The starting design is a helical minibinder of 93 residues that lays its third and fourth helices against cytochrome c from a Gammaproteobacteria bacterium.

Target: MIGRLLLCAIFVASAGCGQSELELGERIYLQGHGADARLDYRQGPPWLARAGQGCAVCHGREGQGRIVQAGTLTGAAPALTSDVLKARGYDKQSLRRAIADGLDPSGREFSYYMPRWILSDGEMRALQRYLETL

Starting design: SDTELLEKAIEKKLKEVEKKLKKKGLSLKVLKKAEKVFKKAKKYGAPNEMFIPIVFILNDLEERIKEDIDLGGVEKTVEAVGEEIEEQAEANN

Predicted complex (target, then binder):
């Protein structure tokens, strides 16, 4: 009886907890929702906040990226898969600067369309952990 | 022109997404809202930068159709982009 109750409690607790680091990272990525509230950003298009969107609306739900090109007009959201980020020179510190400050590893600024997200240290860690799974 | 190429790309994507929705027997409601937002942007002469979110909307919709994910989140995005276009049009009066 005790062993069956423990197994049931383990399954229920695992199914009901919901706030693991990877789950927080996924929620930030897919929905732009941090630990307690929607994420804020210092710059970026206002419709992101209105829509309740995160990274995925531009970078894809699997981090596959998106390029929009019409003549000289280019809207690009690069892939965020682990192999691409490493190939482009990102480490944990440069990735933090990219997400928070809008800088690539060489220090060049991203466009207006890449928001400069405001994340706590825990939220940043969670997001980066989730990105490692892509 | 860049504007004409962008508009053609959006029109092509609208047709592609419509086919995918019909193939899965899904509602066209959200796509028709996105089409209305696109037509509004054209009517107001919105700058090319306001068409880019419409492309992202259509790509997100396409991805959700493929993955069998709820489309309500795209509807909110369509509405938010549409409101931003209207606000810019009113500010230019």
């Amino acid at each position: 009886m005790i062993g069956r109750l423990l197994l049931c409690a383990i399954f229920v607790a695992s199914a009901g907890c919901g706030q693991s680091e990877l789950e927080l990272g996924e929620r930030i990525y897919l929905q732009g929702h941090g630990a307690d509230a929607r994420l804020d950003y210092r710059q970026g298009p206002p419709w992101l906040a209105r829509a309740g969107q995160g990274c995925a609306v531009c970078h894809g739900r699997e981090g596959q990226g998106r390029i929009v090109q019409a003549g000289t007009l280019t809207g690009a959201a690069p892939a965020l898969t682990s192999d691409v980020l490493k190939a482009r020179g990102y480490d944990k510190q440069s990735l933090r600067r990219a997400i928070a400050d809008g800088l690539d590893p060489s220090g060049r600024e991203f466009s207006y369309y890449m928001p400069r997200w405001i994340l706590s240290d825990g939220e940043m860690r969670a997001l980066q952990r989730y990105l490692e799974t892509l | 022109s860049d504007t004409e190429l962008l508009e053609k790309a959006i029109e092509k994507k609208l047709k592609e997404v419509e086919k995918k929705l019909k193939k899965k027997g899904l509602s066209l409601k959200v796509l028709k809202k996105a089409e209305k937002v696109f037509k509004k942007a054209k009517k107001y002469g919105a700058p090319n930068e306001m068409f880019i979110p419409i492309v992202f909307i259509l790509n997100d919709l396409e991805e959700r159709i493929k993955e069998d994910i709820d489309l309500g989140g795209v509807e909110k995005t369509v509405e938010a982009v549409g409101e931003e276009i209207e606000e810019q049009a009113e500010a230019n009066n």

On binder helix 3, P53 meets target W47, F56 rests on target C58, R66 and A77, and E63 lies against target R61. Helix 4 covers target P46, W47, R50 and A51, while helix 1 reaches target A70 to T72. All structures and outcomes here are computed, not measured in a lab. Each trial changes the working design, the best binder so far.

## Trial 1: positions 63 and 81

What do E63->L and V81->A do? The modelled interaction gets much weaker. Binder E63 hydrogen-bonds to target Q64, which leucine cannot do, and V81 touches target W47, which alanine may not reach. Either loss could matter, but the variant has no reliable placement to inspect.

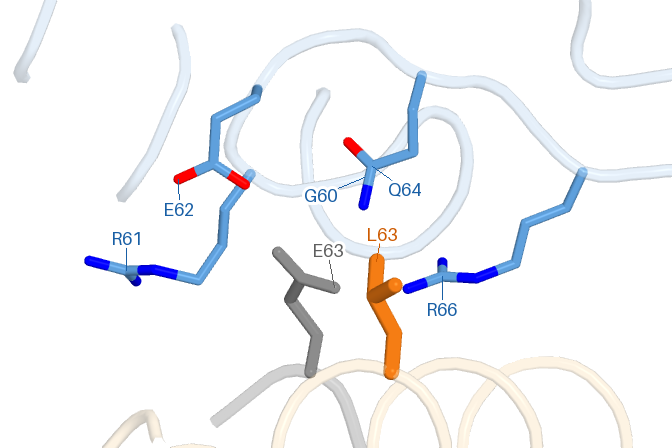
E63->L beside target R61, Q64 and R66, with the old side chain gray, the new one orange and target residues blue. Throughout, dashed lines are the polar contacts of just the one model drawn; the discussion ignores those that don't recur across predictions.

## Trial 2: positions 48, 57 and 69

How do N48->E, I57->L and I69->D fare? They rank worse. Binder N48 and I69 originally meet target L73 and R61, respectively, while I57 has no lasting partner. The new arrangement is too uncertain to show whether the added charges are responsible.

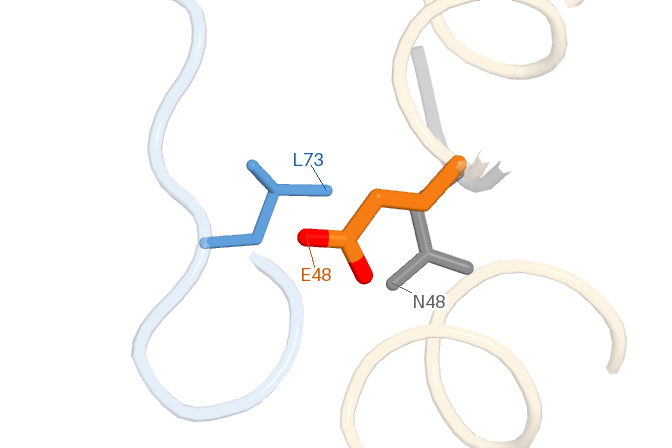
N48->E beside target L73.

## Trial 3: positions 6 and 77

What follows from L6->Y with T77->Q? The result is a far poorer predicted binder. Binder L6 sits on target A70, and T77 fits against target W47 and A51 while hydrogen-bonding to Q53. Larger side chains might crowd these spots, though no dependable structure confirms it.

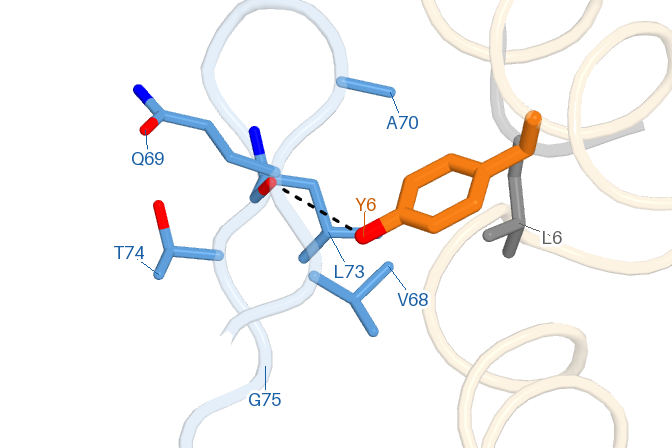
L6->Y near target V68, A70 and L73.

## Trial 4: position 49

Does E49->A make a difference? It ranks about the same and is not kept. Binder E49 hydrogen-bonds to target Y113 through its backbone, and alanine still lies against that ring, suggesting that the acidic side chain contributes little.

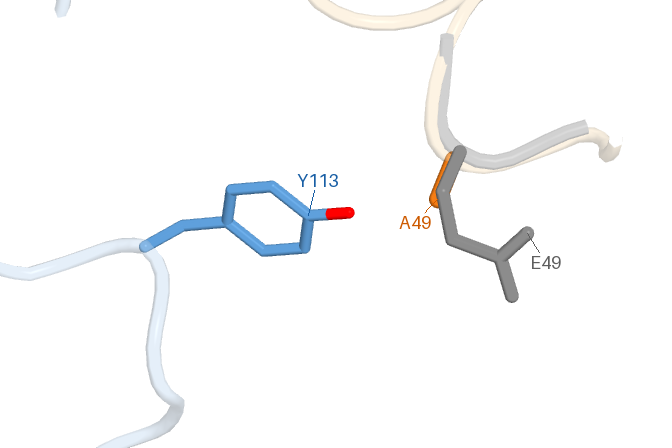
E49->A beside target Y113.

## Trial 5: position 9

What does A9->V do? It is predicted to stabilize the complex and joins the working design. Alanine has no consistent contact, and valine only grazes target Q69. Binder D2 gains contact with target L73, and binder F56 with target V68, so the benefit may come indirectly from how the helices settle.

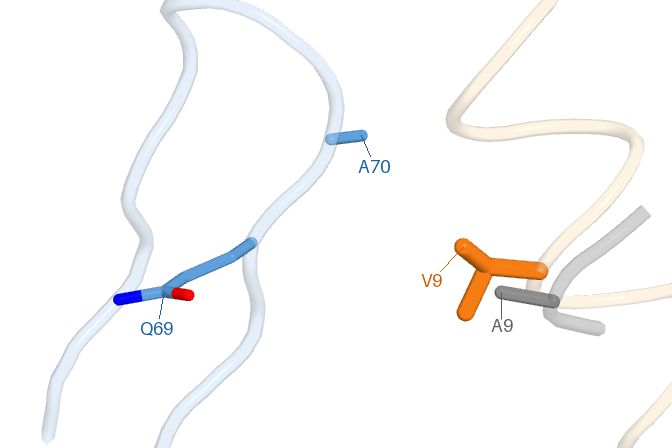
A9->V near target Q69 and A70.

## Trial 6: positions 63 and 84

Where do E63->M and E84->A leave the binder? It scores far below the working design. Binder E63 hydrogen-bonds to target R61 and Q64 and forms a salt bridge with R66, while binder E84 hydrogen-bonds to the backbone of target W47. Nonpolar replacements presumably forfeit these bonds, although the variant's position is unresolved.

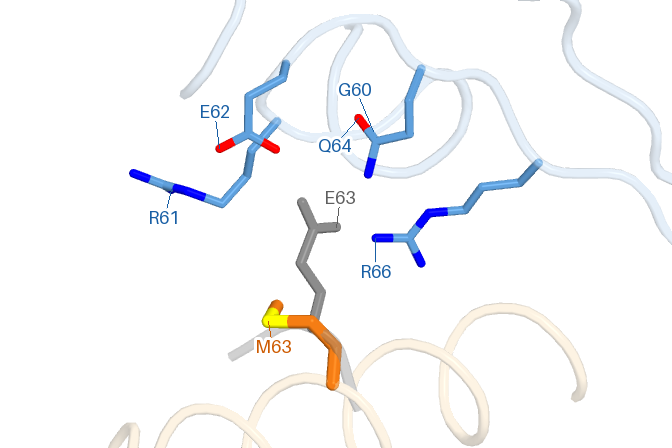
E63->M near target R61, Q64 and R66.

## Trial 7: positions 6, 49 and 60

What about L6->W, E49->W and D60->Q? Together they are predicted to destabilize the complex greatly. Binder L6 lies on target A70 and L73, and binder E49 on target Y113, while D60 only skims the target. Two tryptophans may be too bulky, but without a trustworthy placement that is a guess.

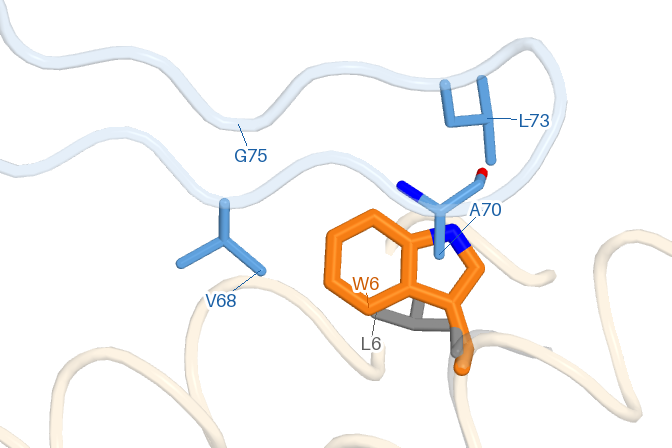
L6->W near target V68, A70 and L73.

## Trial 8: positions 60 and 84

How does D60->K with E84->Y compare? The pair ranks far worse. Lysine could be repelled by nearby target R61 and R66, and tyrosine may not reproduce glutamate's bond to the backbone of target W47. The modelled complex is too uncertain to check either idea.

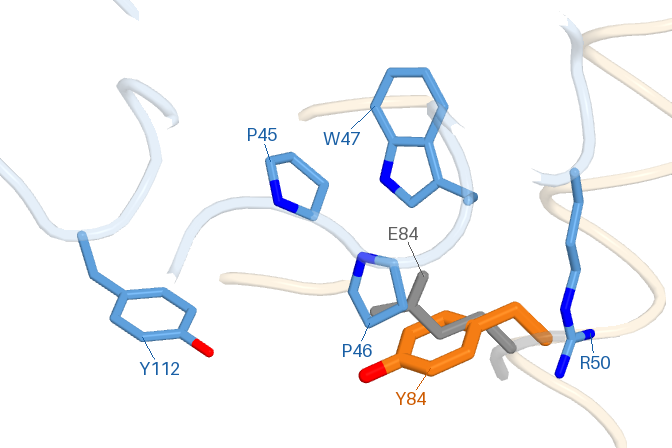
E84->Y near target P46, W47 and R50.

## Trial 9: positions 49 and 56

What comes of E49->L and F56->L? The modelled interaction gets weaker. Binder position 49 still touches target Y113. At position 56, leucine keeps target C58 and picks up W47 but loses R66 and V68, suggesting that the broad phenylalanine ring spans this patch better.

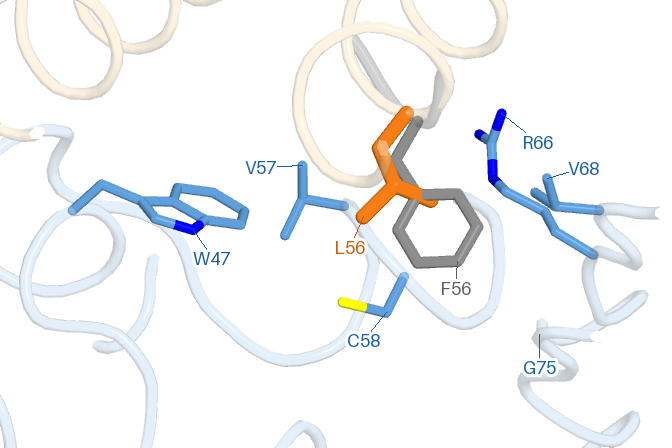
F56->L among target W47, C58, R66 and V68.

## Trial 10: positions 53 and 87

What happens with P53->I and E87->M? This is a far better predicted binder, and both changes are carried forward. Isoleucine, like proline, rests on target W47, while methionine gives up a salt bridge to target R50. Binder F56 gains target A76 and A77, though hydrogen bonds to target Q53 and W47 are lost. Replacing proline may regularize helix 3 and improve hydrophobic packing, but neither change is tested alone.

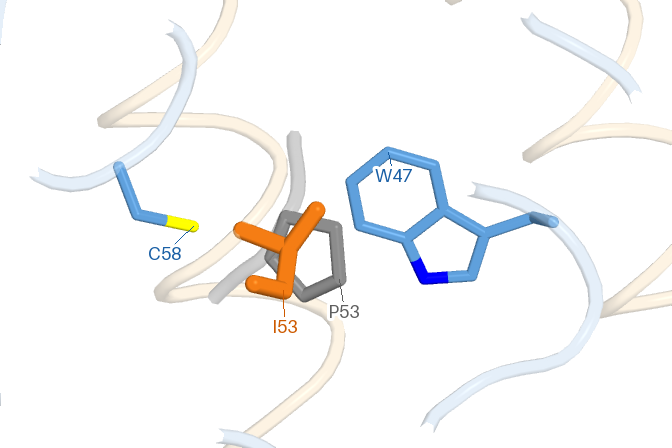
P53->I beside target W47 and C58.

## Trial 11: positions 9, 83 and 84

How do V9->T, E83->A and E84->L perform? They score below the working design. Binder E83 and E84 both form salt bridges with target R50 at this stage, and the changes remove them. Leucine also loses target W47, while position 9 stays marginal. Leaving the arginine without these partners is a plausible cost.

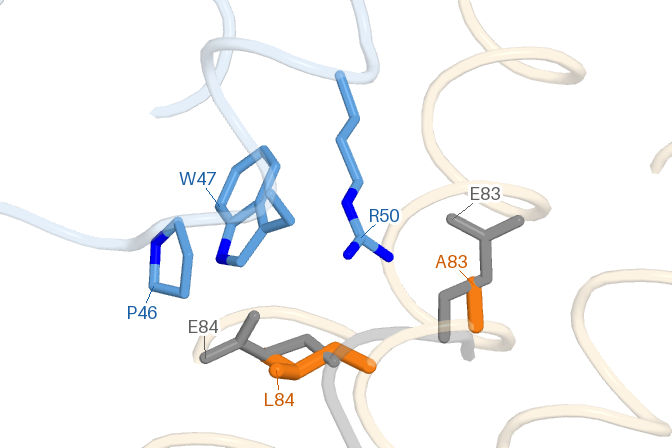
E84->L and E83->A near target P46, W47 and R50.

## Trial 12: positions 56 and 84

What is the effect of F56->M with E84->A? The variant is a poorer predicted binder. Methionine retains target C58, R66 and V68 but misses A76 and A77. Alanine loses target P46 and the R50 salt bridge, and hardly reaches W47. Thinner coverage at either site could be responsible.

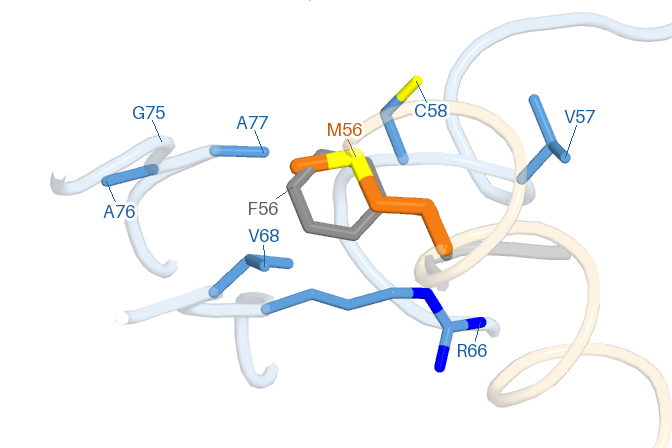
F56->M among target C58, R66, V68, A76 and A77.

## Trial 13: positions 9 and 76

And V9->T with K76->V? The modelled interaction becomes much weaker. Valine removes a positive charge near target R38, yet neither new side chain holds a steady contact. The binder shifts, and its A80 leaves target R50 and A51. The local contacts do not explain this movement.

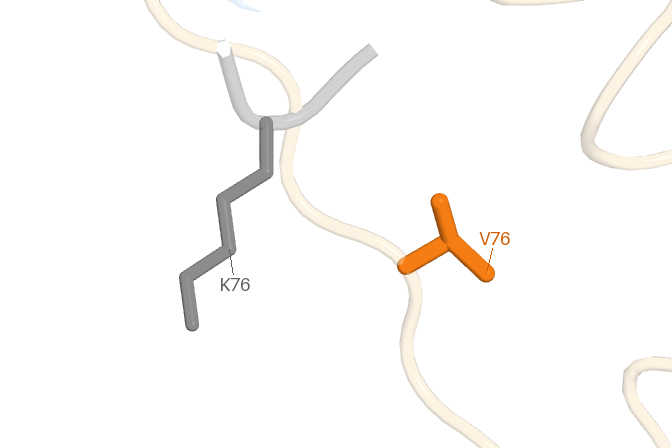
K76->V, with the old binder laid onto the new pose and no target residue near enough to draw.

## Trial 14: positions 5, 55 and 56

Where do L5->F, V55->T and F56->L rank? They rank far worse than the working design. Binder F5 adds target G71, T55 puts a polar group by hydrophobic target V68, and L56 loses target A76 and A77. This again hints that position 56 needs its ring, though the other changes may share the blame.

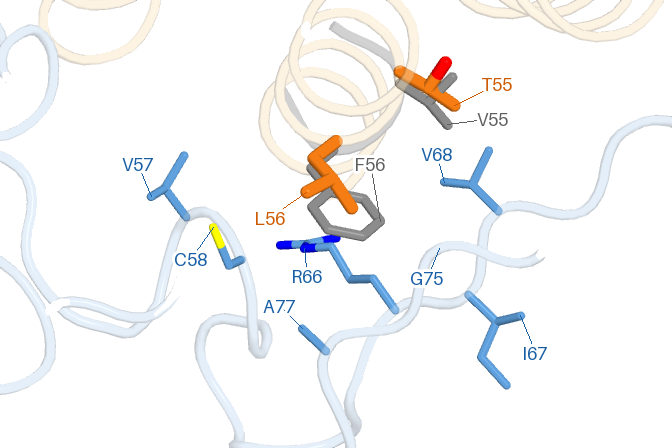
F56->L and V55->T near target C58, R66, V68 and A77.

## Trial 15: positions 60, 64 and 87

What do D60->F, R64->Y and M87->E bring? The modelled interaction gets stronger, and all three enter the working design. Binder F60 trades a salt bridge with target R66 for packing against target Q53, A56, V57 and R61. Tyrosine replaces a positive charge beside target R61 and lies against that arginine, which now also pairs with binder E67. Binder E87 restores its bridge to target R50. Better packing and better charge matching may both contribute.

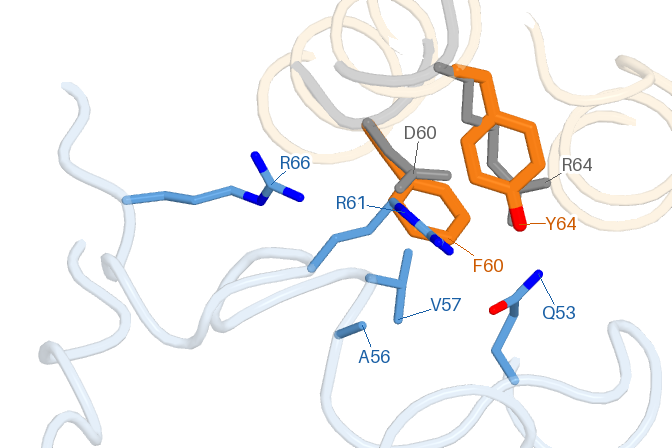
D60->F and R64->Y near target Q53, A56, V57, R61 and R66.

## Trial 16: position 84

What does E84->K do? It is predicted to destabilize the complex severely. Lysine still touches target W47 but loses the hydrogen bond to its backbone and the contact with target P46. It cannot accept a hydrogen bond as glutamate does, and its charge probably suits nearby target R50 poorly.

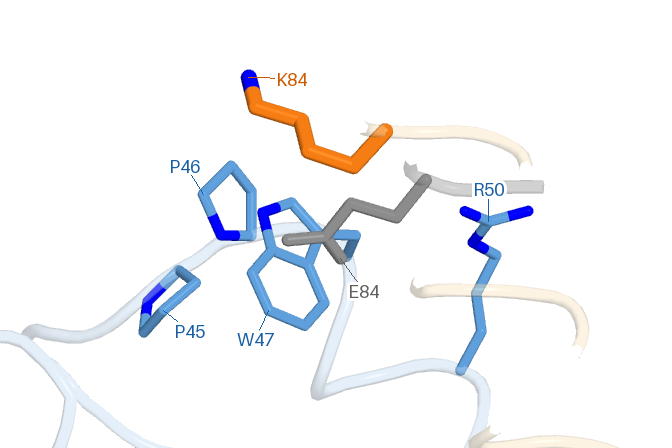
E84->K near target P46, W47 and R50.

## What the predictions favor

The best design comes from trial 15. It carries A9->V, P53->I, D60->F and R64->Y, and is a far better predicted binder than the start.

Final design: SDTELLEKVIEKKLKEVEKKLKKKGLSLKVLKKAEKVFKKAKKYGAPNEMFIIIVFILNFLEEYIKEDIDLGGVEKTVEAVGEEIEEQAEANN

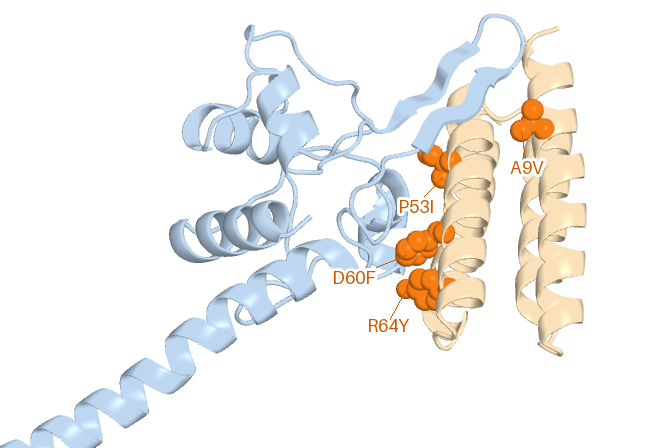
The final complex, with the target pale blue, the binder pale orange and side chains that differ from the start as orange spheres.

The predictions favor a hydrophobic center: binder I53, A80 and V81 around target W47, binder V55 on target V68, and an aromatic binder F56 spanning target C58, R66, V68, A76 and A77. Binder F60 and Y64 appear to suit the surface around target R61, although their gain comes together with E87. Valine at binder position 9 helps despite little direct contact.

Around that center, they favor polar partners: binder E63 and E67 by target R61, binder T77 by target Q53, and helix 4 glutamates by target R50 and the W47 backbone. The evidence is clearest for binder E84, the only one of these changed alone. They disfavor lysine there and, less certainly because the changes come in groups, nonpolar residues at binder positions 63 and 84, loss of the ring at 56, and large aromatics at 6.